Antibody mutations against a fungal GAF domain-containing protein

The binder, an antibody Fv, covers a loop-rich face of a GAF domain-containing protein from leotiomyceta. This surface combines acidic side chains, a lysine, exposed backbone and small nonpolar patches. All structures and binding outcomes here come from computation, and none has been measured.

Target sequence: MVHADASNFADGITKEDAYEQVLWQAEGLITDQRNWVCNLSNAASLLWHAYKSLESPSKDVNWAGFYVLDKSSQDPQLILGPFQGKVACQTIKFGKGVCGAAAATQETQLVRDVEEFPGHIACDGDSKSEIVVPIVVAQDDGSKKLVAIIDIDCAELNGFDEVDKAHLEQLAALLAKSCDW

Starting design: VH: DVQLQESGPSLVKPSQTLSLTCSVTGDSITRSHWSWIRKFPGNRLEYMGYVASRGRARYNPSLKSRISITRDTSKNQYYLDLNSVTTEDTATYYCANNPLDYWGQGTLVTVSA VL: DIVLTQSPATLSVTPGNSVSLSCRASQSVGANVHWYQQKSHESPRLLIKYVSLRASGIPSRFRGRGRGTRFRLSINSVETEDFGMYFCQQSKDGPFTFGGGTKLEIK

Predicted starting complex, target first:
Amino acid sequence: MVHADASNFADGITKEDAYEQVLWQAEGLITDQRNWVCNLSNAASLLWHAYKSLESPSKDVNWAGFYVLDKSSQDPQLILGPFQGKVACQTIKFGKGVCGAAAATQETQLVRDVEEFPGHIACDGDSKSEIVVPIVVAQDDGSKKLVAIIDIDCAELNGFDEVDKAHLEQLAALLAKSCDW
Amino acid sequence: DVQLQESGPSLVKPSQTLSLTCSVTGDSITRSHWSWIRKFPGNRLEYMGYVASRGRARYNPSLKSRISITRDTSKNQYYLDLNSVTTEDTATYYCANNPLDYWGQGTLVTVSA
Amino acid sequence: DIVLTQSPATLSVTPGNSVSLSCRASQSVGANVHWYQQKSHESPRLLIKYVSLRASGIPSRFRGRGRGTRFRLSINSVETEDFGMYFCQQSKDGPFTFGGGTKLEIK
């Protein structure tokens, strides 16, 4: 069932209310759907339209989407998944750049200024701030496996804060349990 | 493969400026951040600073009044200038990418009269 | 500046035995700790990024763990090529800082 109204956000919506809508709509869309291409594609669309409904700097988001674990690679790396925005880097090695740091540490990388991030790699010269949230799944032995990352770039400094971190971590947990990886 | 090579004088007199060049091959210096690190006698390492992919430099606060890191993208080189050196600046100087995946072979610089 | 304290300063080991090297941070650095090896007359070599990610070509006998303020590098079944200096480094914020090093030497 297509939910065309899911990406319609009210004028004057707060960031917190926009994220509540993203999470609620994503939960509805992933019900009885376990295909990660489908679910990540819908999540990318919800995030994109949520940010575009907000004031600057949030509306200056210029990329929102996912990288997924590259199962075809012998070395640990991510490959481009569903996204909104311009053409991006196709692969990201673990430990390289902001995305690679999130993958290697399995910790959210909240970067208010990319020029101050150690090891930043400039795939797109227009991005000034970035948030990257790991999507991890529990293994039978109690360890965690990285399966994907949420990556959102902004053309302005300070595009993201603790509200983004908290809600994107909730979205990551939802997607982790709802998809076959 | 990325390779880095330091060059410059091995002997500098106190109060002068220490100037080093790092030549980078195998990648463009506009694609990442590029660092200078030094190792003192006694195995203490100090991160000195870096020049960012867009050309802005960041410095260790302990050196900020004396240090300059610049680059020449047409030569694919970046540079260290350390002013007003003393014998305490005697060290092996390394260039490296940031986050320190690749290091140059290092060059010993002795500061003495 | 974040101070990294490595212990012990020197560790003597018979090849084939296992060792563990300690690095302690003066404040939390999360998982932003990296390990380097430096042999005599060589440049530092990256061993491990972000606590536990081995760099390319690094044998599986090198393992890292930790989070926050306490980190360890383990070397299982030490080989003669492993002797040298080991440094930890943090990349959380401010200037990067290094530990004072641990010298691994033959017993």

Numbering is sequential along each chain. HC and LC mark the binder's heavy and light chains, and residues without either label belong to the target. Each variant is made from the best design so far, the incumbent, and compared with it.

1. Problem: HC Tyr102, in CDR-H3, only grazes Lys96. What follows from mutating HC Tyr102 to Leu? Solution: Expected affinity is about the same, and the starting design stays. The leucine makes no lasting contact with the target, which suggests that the tyrosine's light touch contributes little at this stage.

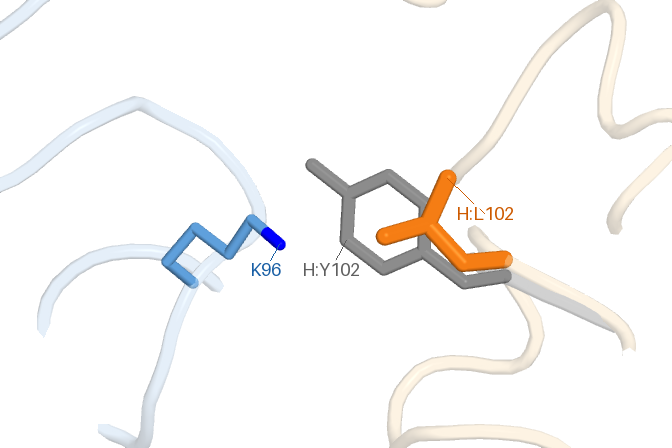
HC Tyr102 to Leu beside Lys96, with the old side chain gray, the new one orange and target residues blue. These views use one predicted model apiece and draw its polar contacts as dashes; some don't hold up in repeat predictions, and the text doesn't count them.

2. Problem: HC Ser32, in CDR-H1, brushes His120. How does HC Ser32 to Gln fare? Solution: The mutation is expected to enhance affinity and joins the incumbent. Glutamine also just brushes His120, so its own contacts do not explain the gain. Elsewhere, HC Tyr102 gains a hydrogen bond to Lys96, and LC Lys49 no longer sits close to that like charge. The benefit may be indirect.

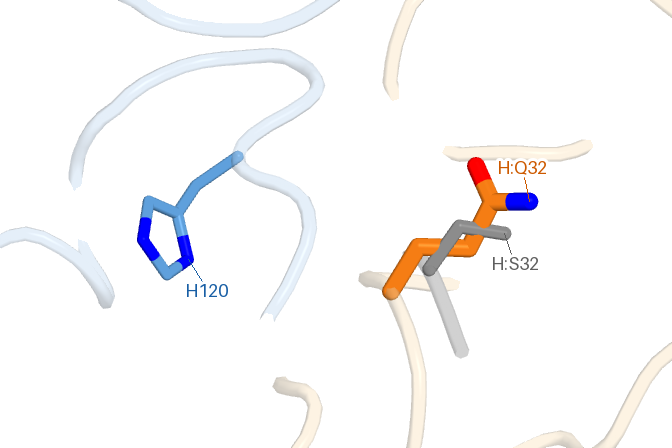
HC Ser32 to Gln, shown with His120.

3. Problem: LC Tyr50, in CDR-L2, lies against Gly95, Ala101, Ala104 and Thr105. What is the effect of LC Tyr50 to Ala? Solution: A large reduction in affinity is expected, so tyrosine stays. The variant cannot be placed on the target with confidence. These small target residues probably form a shallow bed that a broad ring can cover and a methyl group cannot.

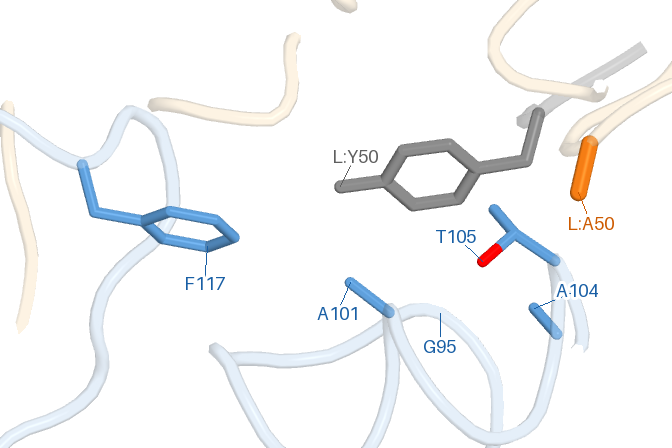
LC Tyr50 to Ala, shown with Gly95, Ala101, Ala104, Thr105 and Phe117.

4. Problem: LC Phe96, in CDR-L3, rests on Pro118. What does LC Phe96 to Trp do? Solution: It is expected to reduce affinity and is dropped. Tryptophan still meets Pro118, but the hydrogen bonds from HC Asn98 to the Gly119 backbone and from HC Tyr102 to Lys96 disappear. The larger ring may disturb the neighboring CDR-H3, at a cost that new polar contacts elsewhere do not repay.

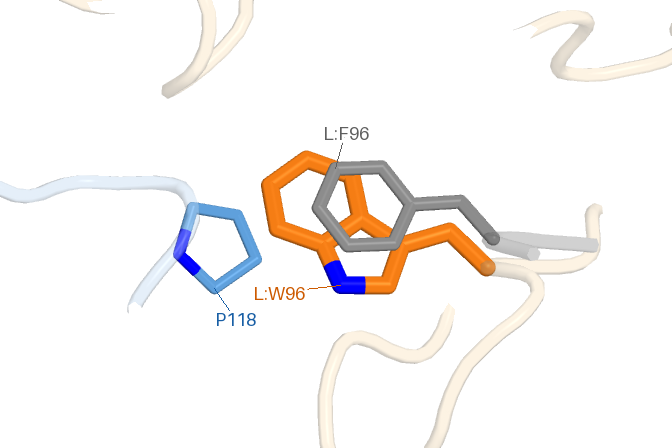
LC Phe96 to Trp, shown with Pro118.

5. Problem: HC Ala52, in CDR-H2, sits against Glu115. What comes of HC Ala52 to Val? Solution: Expected affinity falls, and alanine remains. Valine still touches Glu115, and HC Arg56 gains a salt bridge to it. However, HC His33 loses its contact with Glu115 and its hydrogen bond to the Val114 backbone, while HC Arg31 loses a backbone bond to Ala122. The branched side chain probably crowds CDR-H1 away from the target.

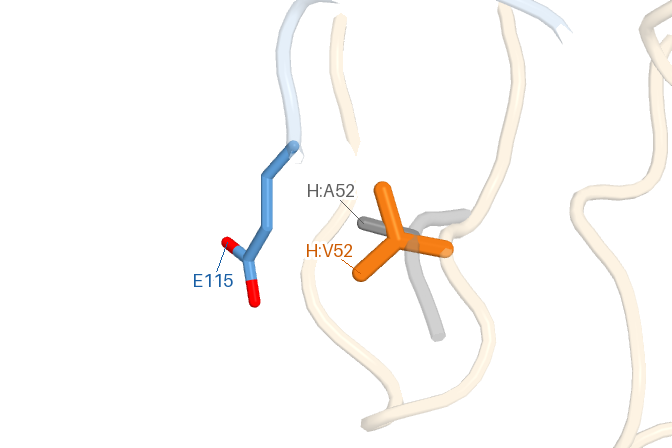
HC Ala52 to Val, shown with Glu115.

6. Problem: LC Ala31, in CDR-L1, nestles against Thr105. How does LC Ala31 to Thr compare? Solution: This mutation is expected to reduce affinity and is not kept. Threonine only skims Thr105 and Glu107. Its short, branched shape seems to spoil the close fit without supplying a hydrogen bond in return.

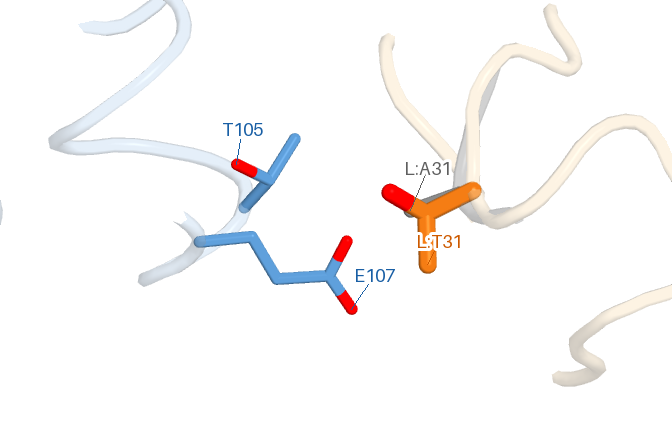
LC Ala31 to Thr, shown with Thr105 and Glu107.

7. Problem: LC Ser91, in CDR-L3, makes faint contact with Pro118. What happens with LC Ser91 to Lys? Solution: Affinity is expected to drop sharply, leaving the incumbent in place. Lysine touches Pro118 just as faintly and finds no acidic partner on the target. HC Asn98 and HC Tyr102 lose their hydrogen bonds to it, so a long, charged side chain here may unsettle CDR-H3.

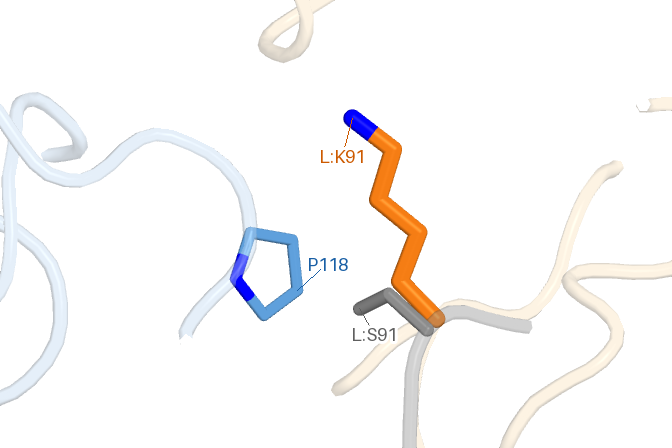
LC Ser91 to Lys, shown with Pro118.

8. Problem: HC Arg58, in CDR-H2, forms salt bridges with Asp113 and Glu116, and HC Asp101, in CDR-H3, forms one with Lys96. What results from HC Arg58 to Glu together with HC Asp101 to Gly? Solution: The pair is expected to reduce affinity, and neither is kept. The glutamate puts negative charge near Glu116, and the glycine has no steady partner. Repulsion and lost charge pairing are plausible causes, but this variant cannot divide the cost between the mutations.

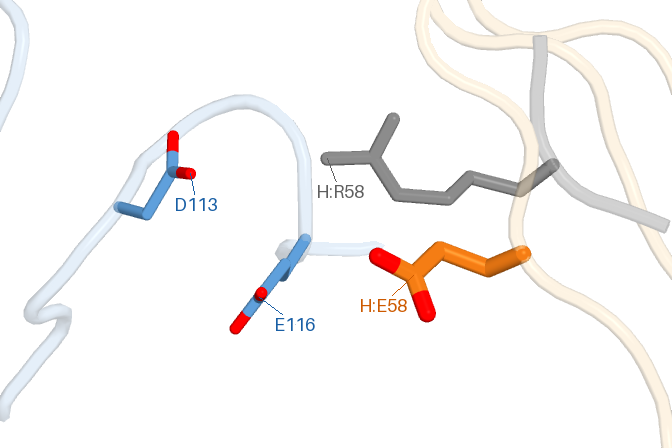
HC Arg58 to Glu, shown with Asp113 and Glu116.

9. Problem: HC His33, in CDR-H1, hydrogen bonds to the backbone of Val114 and Glu115. HC Arg54, in CDR-H2, bonds to the Ser127 backbone, and both lean on Glu115. What about HC His33 to Gly with HC Arg54 to His? Solution: Lower affinity is expected, so both are discarded. The new histidine still lies against Glu115 but misses Ser127, and the glycine makes no stable contact. CDR-H3 also loses its hold on Gly119. Weaker anchoring to the target backbone is a likely cause, though either mutation could be responsible.

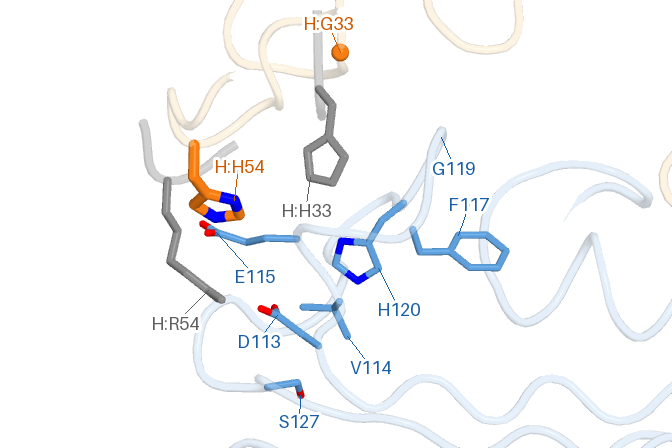
HC Arg54 to His and HC His33 to Gly, shown with target residues including Val114, Glu115 and Ser127.

10. Problem: HC Arg54 touches Glu115 and bonds to the Ser127 backbone. What does HC Arg54 to Ser do alone? Solution: Expected affinity is essentially unchanged, and the incumbent keeps arginine. Serine hydrogen bonds to Glu115 while HC Arg56 gains a salt bridge to it, perhaps offsetting what is lost. This tolerance casts suspicion on the removal of HC His33 in the previous variant, although histidine at HC position 54 is never tested alone.

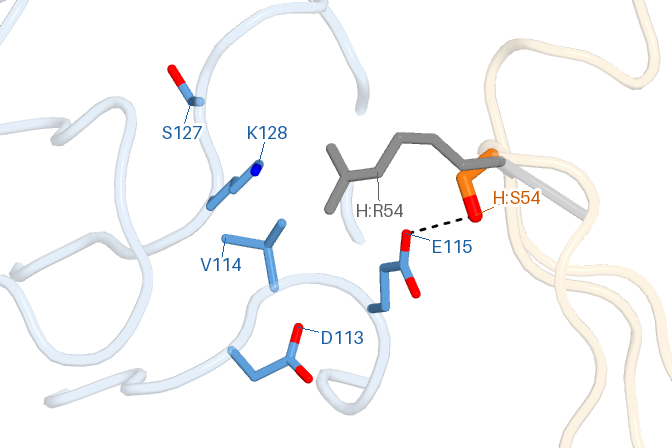
HC Arg54 to Ser, shown with Asp113, Val114, Glu115, Ser127 and Lys128.

11. Problem: HC Ser53, in CDR-H2, has no regular partner on the target, and HC Pro99, in CDR-H3, rests on Gly119. How do HC Ser53 to Thr and HC Pro99 to Gly fare together? Solution: They are expected to enhance affinity, and both enter the incumbent. Threonine hydrogen bonds to Glu115, while glycine lightly touches Pro118 and Gly119. HC Gln32 now lies against Ile121 and HC Asp101 against Lys96, although HC Asn98 loses its bond to Gly119. Better bonding to Glu115 or a more flexible CDR-H3 could explain the gain, so neither mutation takes sole credit.

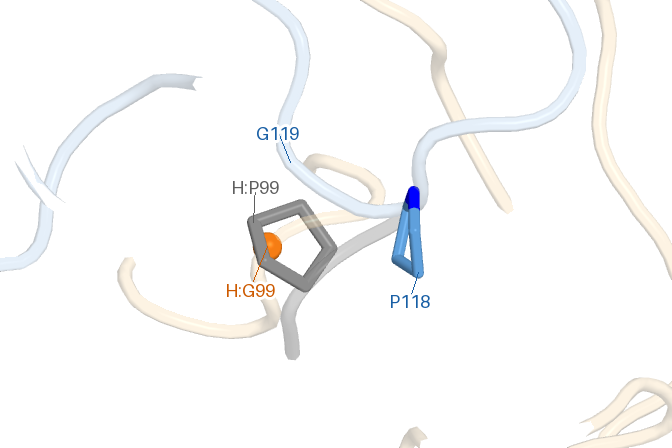
HC Pro99 to Gly, shown with Pro118 and Gly119.

12. Problem: LC Ala31 still sits against Thr105. What is the effect of LC Ala31 to Lys? Solution: Enhanced affinity is expected, and lysine is carried forward. It lies along Thr105 and Glu107 and hydrogen bonds to the Thr105 backbone. Its long, unbranched chain probably reaches where threonine cannot. The nearby acid may also suit its charge, though no salt bridge appears.

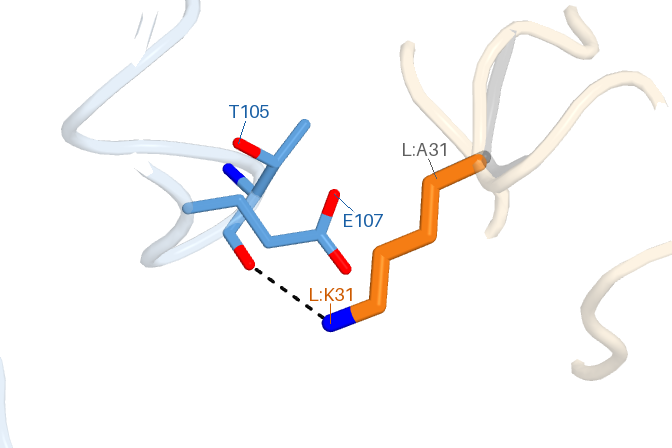
LC Ala31 to Lys, shown with Thr105 and Glu107.

13. Problem: HC Arg58 now forms a salt bridge with Glu116. What follows from HC Arg58 to Gly? Solution: The mutation is expected to reduce affinity, so arginine stays. Glycine loses steady contact with the target, and a new salt bridge from HC Arg56 to Asp113 does not appear to compensate. Together with the earlier glutamate variant, this suggests that positive charge facing Glu116 matters.

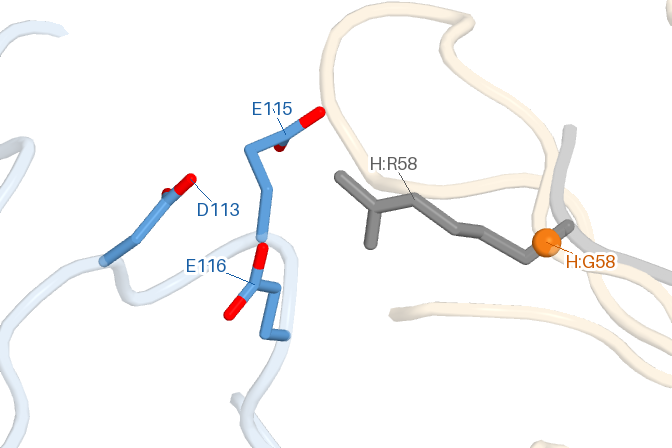
HC Arg58 to Gly, shown with Asp113, Glu115 and Glu116.

14. Problem: LC Lys31 runs along Thr105 and Glu107 and bonds to the Thr105 backbone. How does LC Lys31 to Asn compare? Solution: Expected affinity declines, and lysine is retained. Asparagine hydrogen bonds to Glu107 but gives up the backbone bond and the close packing. As with threonine, a short polar side chain seems to fit this surface less snugly.

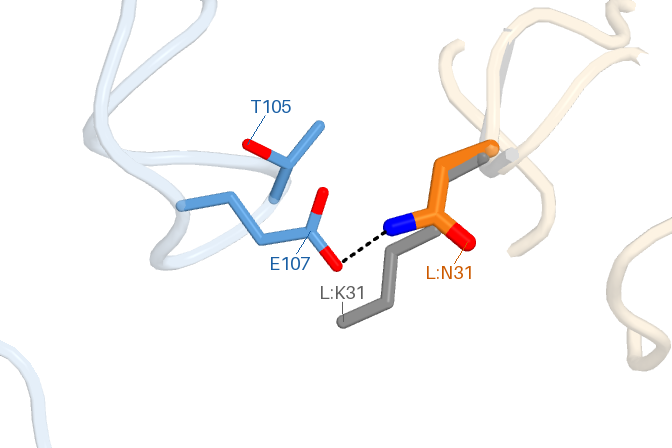
LC Lys31 to Asn, shown with Thr105 and Glu107.

The best design overall is variant 12, which carries HC Ser32 to Gln, HC Ser53 to Thr, HC Pro99 to Gly and LC Ala31 to Lys. Its interface is confidently predicted, and its expected affinity is far above that of the starting design.

Final design: VH: DVQLQESGPSLVKPSQTLSLTCSVTGDSITRQHWSWIRKFPGNRLEYMGYVATRGRARYNPSLKSRISITRDTSKNQYYLDLNSVTTEDTATYYCANNGLDYWGQGTLVTVSA VL: DIVLTQSPATLSVTPGNSVSLSCRASQSVGKNVHWYQQKSHESPRLLIKYVSLRASGIPSRFRGRGRGTRFRLSINSVETEDFGMYFCQQSKDGPFTFGGGTKLEIK

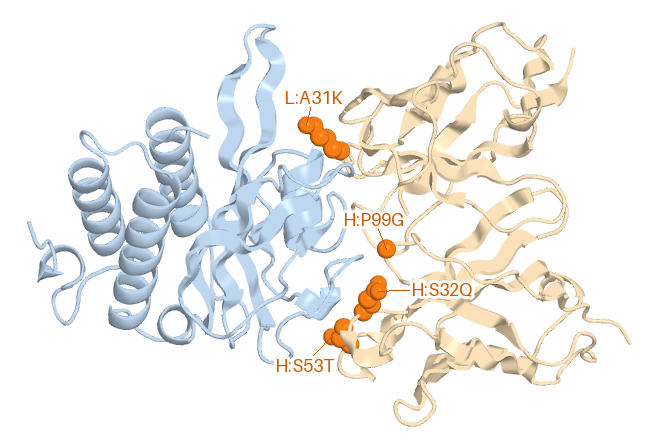
The whole final complex, with the target pale blue, the binder pale orange and side chains that differ from the start as orange spheres.

What does this target want from a binder? On the light chain, the predictions favor a broad ring at LC Tyr50 over Gly95, Ala101, Ala104 and Thr105, a long hydrogen bond donor at LC Lys31, and a ring no larger than LC Phe96 against Pro118. On the heavy chain, they favor positive charge at HC Arg58 facing Glu116, a small HC Ala52 beside Glu115, and probably HC His33 bonding to the backbone around it. HC Gln32 is also favored, as are HC Thr53 and HC Gly99 as a pair, while HC position 54 accepts either arginine or serine.

The predictions argue most strongly against trimming LC Tyr50 or putting lysine at LC position 91. They also disfavor extra bulk at HC Ala52 or LC Phe96, short polar side chains at LC position 31, and removing the positive charge opposite Glu116.